# A nanobody against 6-carboxy-5,6,7,8-tetrahydropterin synthase

The target is 6-carboxy-5,6,7,8-tetrahydropterin synthase from Elusimicrobiota.

Target sequence: MKKVYLTQCGQFAARHGHGGTLAEASHEHNFHYEITFHGPLNEEGYLIDFRVLQDFFTHKINTRLHHADLNSLFSNPTTETLAIWLFERVQAKFPFVYSVKVAEESDRWIEYRGEE

Starting nanobody, numbered sequentially along the chain: EVQLQESGGGLVQAGGSLRLSCAASGRTFSIAEIGWFRQAPGKEREFVAEILRKKLLTYYADSVKGRFTISRDNAKNTVYLQMNSLKPEDTAVYYCAADLRYEDSQDYWGQGTQVTVSS

Predicted complex (target, then binder):
Amino acid sequence: MKKVYLTQCGQFAARHGHGGTLAEASHEHNFHYEITFHGPLNEEGYLIDFRVLQDFFTHKINTRLHHADLNSLFSNPTTETLAIWLFERVQAKFPFVYSVKVAEESDRWIEYRGEE
Amino acid sequence: EVQLQESGGGLVQAGGSLRLSCAASGRTFSIAEIGWFRQAPGKEREFVAEILRKKLLTYYADSVKGRFTISRDNAKNTVYLQMNSLKPEDTAVYYCAADLRYEDSQDYWGQGTQVTVSS
């Protein structure tokens, strides 16, 4: 049984802050993410239907995150909590979620693999 | 196929409360999330709140956060929207919608229930 890794990349700009200054909370920051799936091919030879995947990220992820105030979405919007949020939201929709990686205007990435 | 039916709308004075219900039937085991949207006359439909089937995670639009609460009863396949501190700006037809696990990109929608908030 052959298995593959599929990575969906995306980016958005959003505001956040967690107790610093009001000015910091009012500025948008750029986020990049990578969501990786790992699993077997289906009978048609693919892991996840590309159109369903693309539509989900366009209409259910990016539209909610882009230009959002992340403090309004969850109480402690760190890069770490965002990665967990993304993982769980994608996992609710799709099988085979392997990992989520998130970076905020940085060369450092947070990776969450669904381990508790 | 999933079918959604909203209820609980009506007329209420500003500052008042309403509780909307969305009863789901059919292939409810396939639901990934259920949400509430609203559409005021002459405006585009906008997101209000959603709840994931798994882990009861909730999300709200900025305009309703702190005033509205979404919840669900899995035994009844019903999602609720508790709307407190209502404002005239909340006047709209409220729709529930379901996104299904990897079936397709199409959302399933209810028929809508009218909420009117008077001054």

Every structure and every change in binding here comes from computation, with nothing measured.

## The CDR loops and the target's charged residues

We begin with Y59M+L100P+D107S. Binder Tyr59 rests on target Trp85, the Leu100 backbone hydrogen-bonds to target Lys93, and Asp107 forms a salt bridge with target Lys60. The mutant comes out far behind the starting design in the prediction, with no reliable placement on the target. Losing a ring and a charge while constraining the backbone could all contribute.

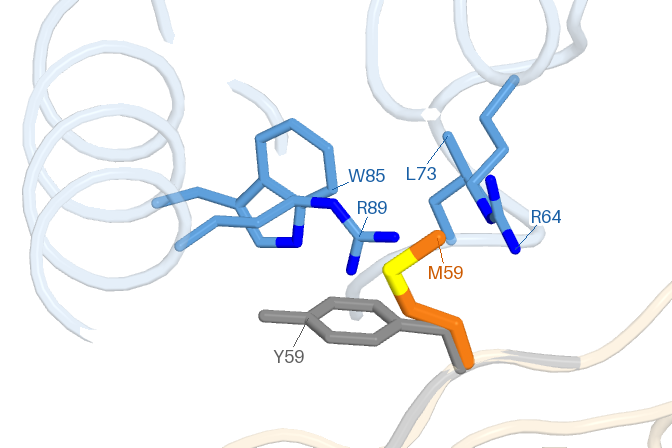
Y59M near target Arg64, Leu73, Trp85 and Arg89, with the old side chain gray, the new one orange and target residues blue. Here and below, any dashes link polar atoms that lie close in one sampled model; some don't hold up in repeat predictions, and the text doesn't count them.

Next is A32G+D99E+R101A. Binder Ala32 touches target Lys93, Asp99 lies against target Lys60 and pairs with Lys93, and Arg101 hydrogen-bonds to the target's Ala92 backbone. The prediction puts this far behind, without a dependable pose. Alanine cannot make arginine's side-chain bond, which is one possible cause.

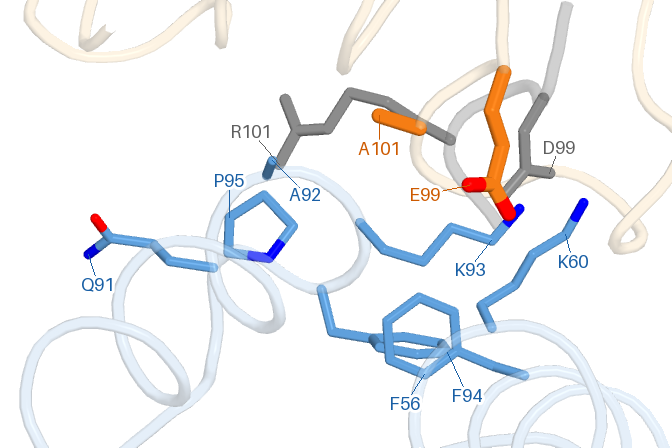
D99E and R101A beside target Lys60, Ala92 and Lys93.

D99T+Y102S+D104T stays within CDR3. Besides Asp99, it replaces Tyr102, which bonds backbone to backbone with target Lys93 and covers Phe94 and Pro95, and Asp104, which grazes target Val52 and Lys93. It falls far behind in the prediction, and its position is uncertain. The loop may miss its negative charge, its ring, or both.

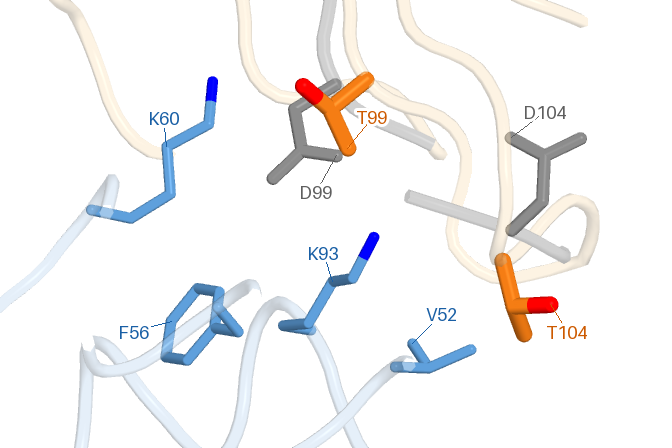
D104T and D99T near target Val52, Phe56, Lys60 and Lys93.

In E50D+L52I+L100V, binder Glu50 starts out paired with target Arg64 and Arg89, Leu52 against target Arg89 and Ala92, and Leu100 bonded to target Lys93. Conservative as it looks, the mutant lands far behind in the prediction, with no settled pose. Perhaps aspartate is too short to bridge the arginines.

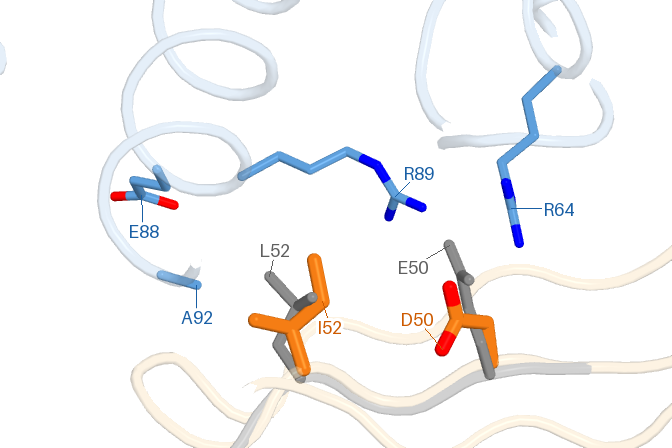
E50D and L52I facing target Arg64, Glu88, Arg89 and Ala92.

What about L57I+R101M+Y102L? Binder Leu57 leans on target Glu88, while Arg101 and Tyr102 hold the target's stretch from Ala92 to Pro95. This is far behind in the prediction too, and cannot be placed reliably. Aliphatic side chains may be poor substitutes for those CDR3 residues.

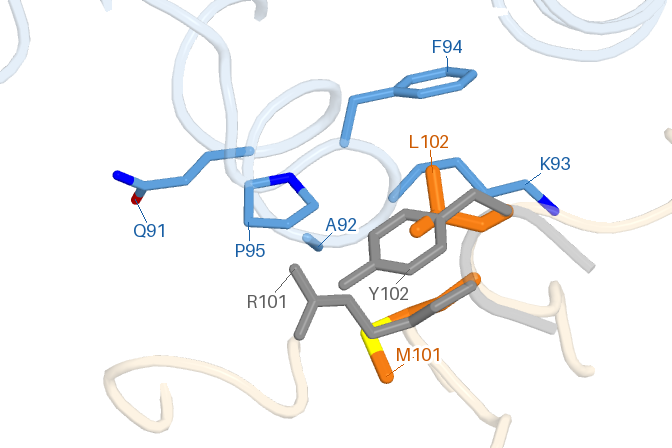
Y102L and R101M along target residues Gln91 to Pro95.

Y59F+D99T removes the hydroxyl from the binder ring on target Trp85, and the acid paired with target Lys93. Again the prediction leaves the mutant far behind, its pose unresolved. I suspect the lost charge, though neither mutation is tested alone.

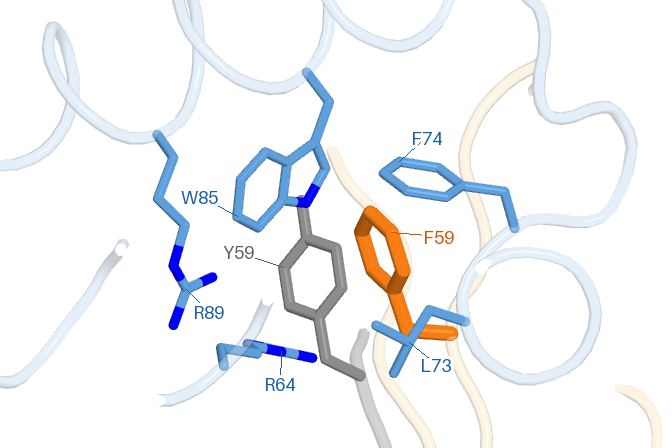
Y59F among target Arg64, Leu73, Phe74 and Trp85.

## CDR2 and the surface around target Glu88 and Trp85

K55G+D104S replaces binder Lys55, which forms salt bridges with target Glu88 and Glu116, and the lightly engaged Asp104. It trails far behind in the prediction, with no convincing pose. Glycine offers those glutamates no counter-charge, a plausible cost.

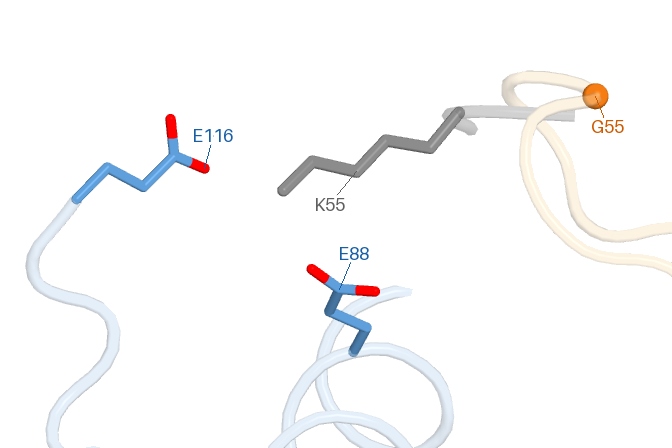
K55G opposite target Glu88 and Glu116.

K54D+K55R+Y102F changes that same lysine, its neighbor Lys54, which just reaches target Gln91, and the tyrosine over target Phe94 and Pro95. The predicted result is far behind, and the placement unclear. Arginine preserves the charge at 55, but a new acid near target Glu88 might be repelled.

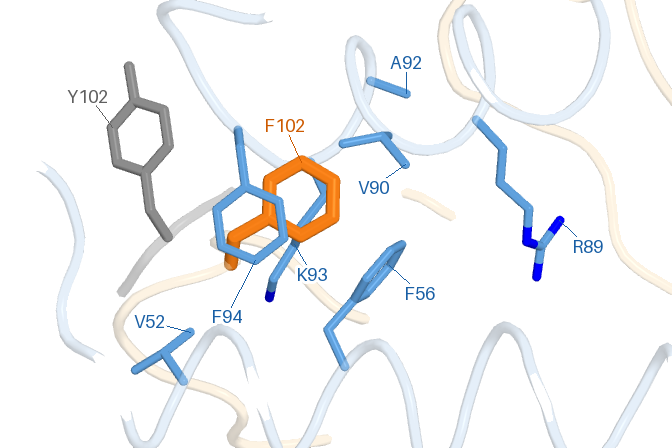
Y102F near target Phe56, Ala92, Lys93 and Phe94.

Now L57G+Y59E+S105K. Binder Leu57 and Tyr59 sit against target Glu88 and Trp85 respectively, and Ser105 hydrogen-bonds to target Asp55. The mutant comes out far behind in the prediction, lacking a trustworthy pose. Stripping hydrophobic surface from CDR2 could explain that.

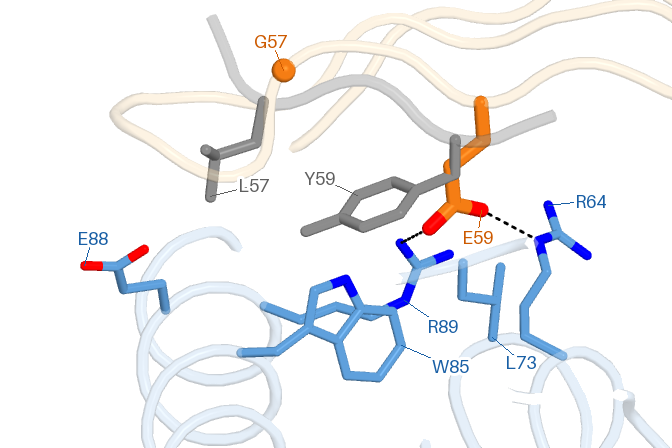
Y59E and L57G beside target Arg64, Leu73, Trp85 and Glu88.

Y59M+D99W+Y102W alters the binder's contacts with target Trp85, with Lys60 and Lys93, and with Phe94 and Pro95. Far behind is where the prediction puts it, with no clear docking position. The tryptophans may crowd CDR3, and the acid at 99 is gone.

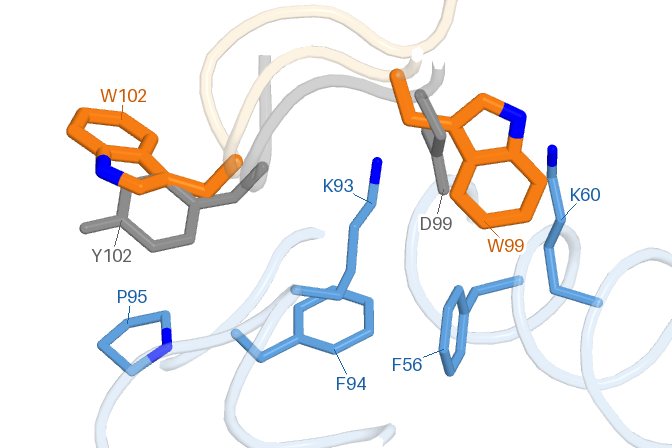
Y102W and D99W near target Lys60, Lys93, Phe94 and Pro95.

L56G+Y59F+D99E combines a change at binder Leu56, which has no lasting target contact, with changes to the tyrosine on target Trp85 and the aspartate paired with target Lys93. This mutant comes out ahead in the prediction and becomes the best design so far.

The pose shifts. Binder Phe59 now meets target Arg64 and Leu73 as well as Trp85, and Glu99 forms salt bridges with target Lys60 and Arg89. Binder Lys54 gains a salt bridge to target Glu88, while Glu33 loses its own to target Arg89. Glutamate's longer reach and a more hydrophobic ring plausibly help. Yet both appeared in mutants that fell far behind, so their partners matter, and Gly56 may contribute by freeing the loop.

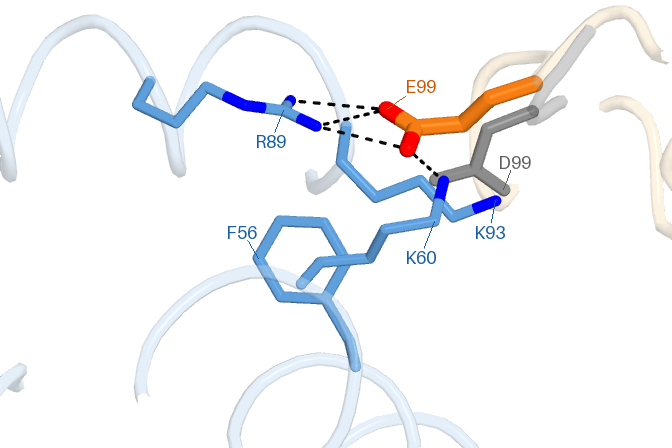
D99E among target Phe56, Lys60, Arg89 and Lys93.

From this new base comes L57Y+F59D+R101L. Binder Leu57 now touches target Leu73, Phe74 and Trp85, Phe59 shares much of that patch, and Arg101 bonds to the target backbone at Gln91 and Ala92. The mutant drops far behind in the prediction and has no assured pose. An aspartate probably suits this largely hydrophobic patch poorly.

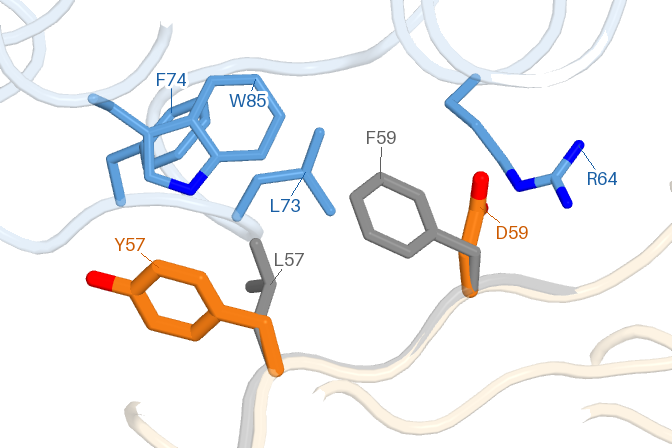
F59D and L57Y against target Arg64, Leu73, Phe74 and Trp85.

## Around target Arg89, Ala92 and Lys93

Consider E50M+R101N+Y102R. Binder Glu50 pairs with target Lys60, Arg64 and Arg89, Arg101 holds the target backbone, and Tyr102 bonds to target Asp49 and Lys93 while contacting Ile48, Val52, Phe94 and Pro95. The prediction places it far behind the best design so far, without a firm pose. Removing an acid and a ring from such well-connected positions is likely costly.

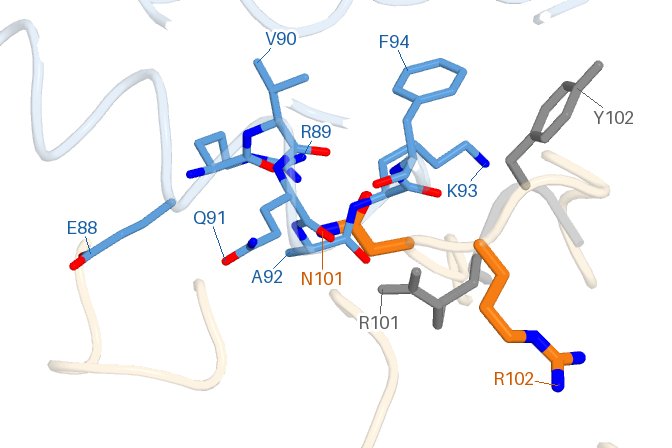
Y102R and R101N along target residues Glu88 to Phe94.

E33T+E103R replaces binder Glu33, now only brushing target Arg89 and Ala92, and Glu103, which rests on target Pro95. It comes out ahead in the prediction, and we carry both mutations forward. The pose moves again: binder Leu52 settles on target Ala92 and Phe59 gains target Phe74, while Lys54 loses its salt bridge. Thr33 only skims target Arg89, and Arg103 skims target Asn42, Tyr46 and Val52, so their own contacts do not explain the gain.

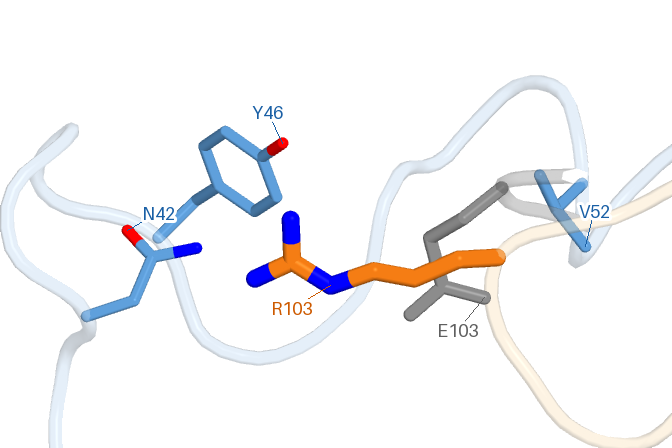
E103R near target Asn42, Tyr46 and Val52.

Then we have A32G+L52M+L57I. Binder Ala32 and Leu52 both touch target Ala92, and Leu57 lies on target Trp85. The prediction has this mutant ahead, making it the best design so far. Met52 spreads across target Glu88, Arg89 and Ala92, Ile57 meets target Glu88, and Gly32 keeps only a faint contact. Binder Thr33 also gains a hydrogen bond to target Arg89. Flexible methionine may fit this helix surface better, though the credit belongs to the set. Notice that A32G and L57I each fared badly in other company.

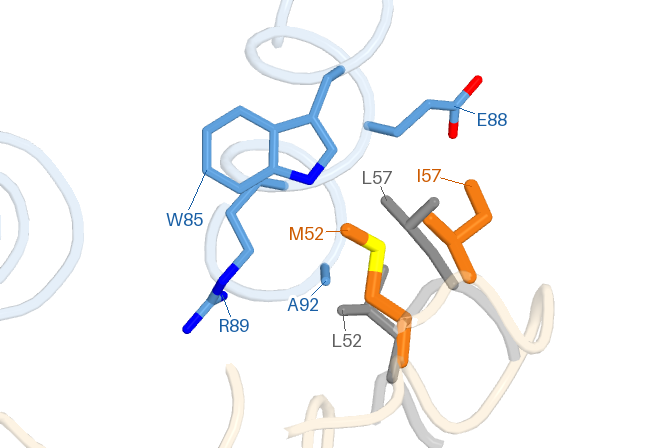
L52M and L57I beside target Trp85, Glu88, Arg89 and Ala92.

E50Q+Y102F+S105K changes the binder acid between target Arg64 and Arg89, the tyrosine on target Phe94 and Pro95, and the serine against target Asp55. It ends far behind in the prediction, its placement in doubt. Glutamine keeps glutamate's shape but cannot form salt bridges, which may be the problem.

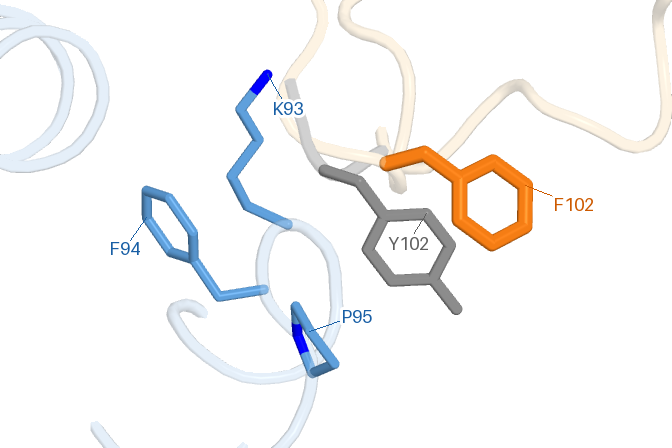
Y102F beside target Lys93, Phe94 and Pro95.

In T33I+D104R+S105T, binder Thr33 begins hydrogen-bonded to target Arg89, the Asp104 backbone bonded to target Lys93, and Ser105 against target Asp55. This one comes out behind in the prediction. Ile33 touches target Arg89 and Ala92 but cannot make the hydroxyl's bond. Arg104 keeps the backbone bond, Thr105 adds target Val52, and binder Glu99 trades its packing against target Phe56 and Lys93 for Lys60. The added surface apparently does not repay these losses.

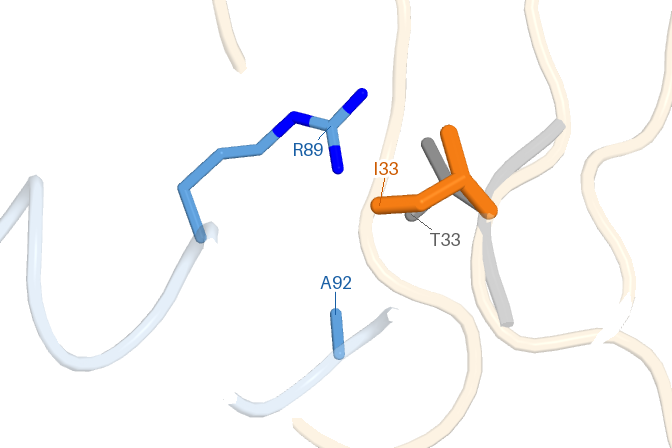
T33I against target Arg89 and Ala92.

G32E+R101S+R103G replaces binder Gly32, which grazes target Ala92, Arg101, now only in light contact with target Ala92 and Lys93, and Arg103, which has no persistent partner. The mutant comes out far behind in the prediction. Glu32 presses against target Ala92, and Ser101 hardly reaches target Lys93. Binder Lys55 gains a salt bridge to target Glu116, but Thr33 loses its bond to target Arg89 and Glu99 leaves target Phe56. Extra bulk at 32 may disturb its neighbors, though these contacts explain so large a drop only partly.

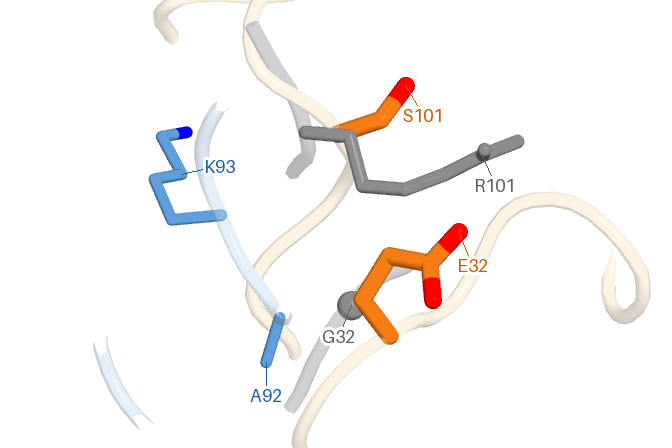
R101S and G32E near target Ala92 and Lys93.

## The whole interface

The best design overall carries A32G+E33T+L52M+L56G+L57I+Y59F+D99E+E103R. It comes out far ahead of the start in the prediction, with a confidently modelled interface.

Its sequence is: EVQLQESGGGLVQAGGSLRLSCAASGRTFSIGTIGWFRQAPGKEREFVAEIMRKKGITFYADSVKGRFTISRDNAKNTVYLQMNSLKPEDTAVYYCAAELRYRDSQDYWGQGTQVTVSS

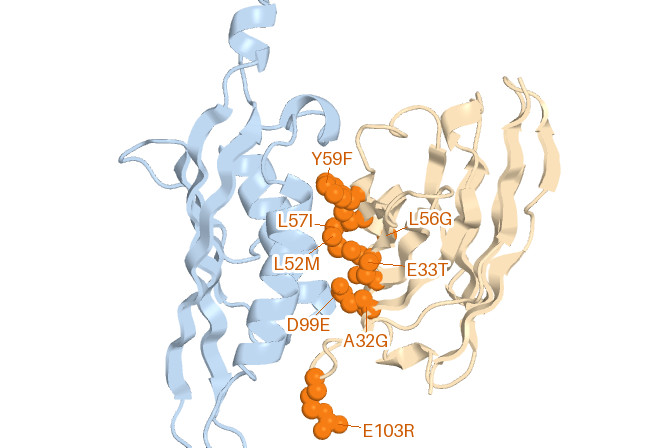
The final complex, with the target pale blue, the binder pale orange and side chains that differ from the start as orange spheres.

So what does this target want? The predictions favor acids facing its basic residues: binder Glu50 for target Arg64 and Arg89, Glu99 for target Lys60 and Arg89, and Asp107 for target Lys60. Binder Lys55 supplies the opposite charge for target Glu88, and Thr33 offers target Arg89 a hydroxyl.

They also favor hydrophobic side chains in CDR2: Phe59 on target Leu73, Phe74 and Trp85, with Met52 and Ile57 along the helix bearing target Glu88. In CDR3, binder Tyr102 covers target Phe94 and Pro95, and the backbone at 100, 102 and 104 holds target Lys93.

Mutants that neutralize 50 or 99, put an acid at 59, or replace Lys55, Leu100, Arg101 or Tyr102 all fall far behind, so the predictions argue against those moves. Since every mutation comes with others, treat these as patterns across combinations, with no single residue's effect established.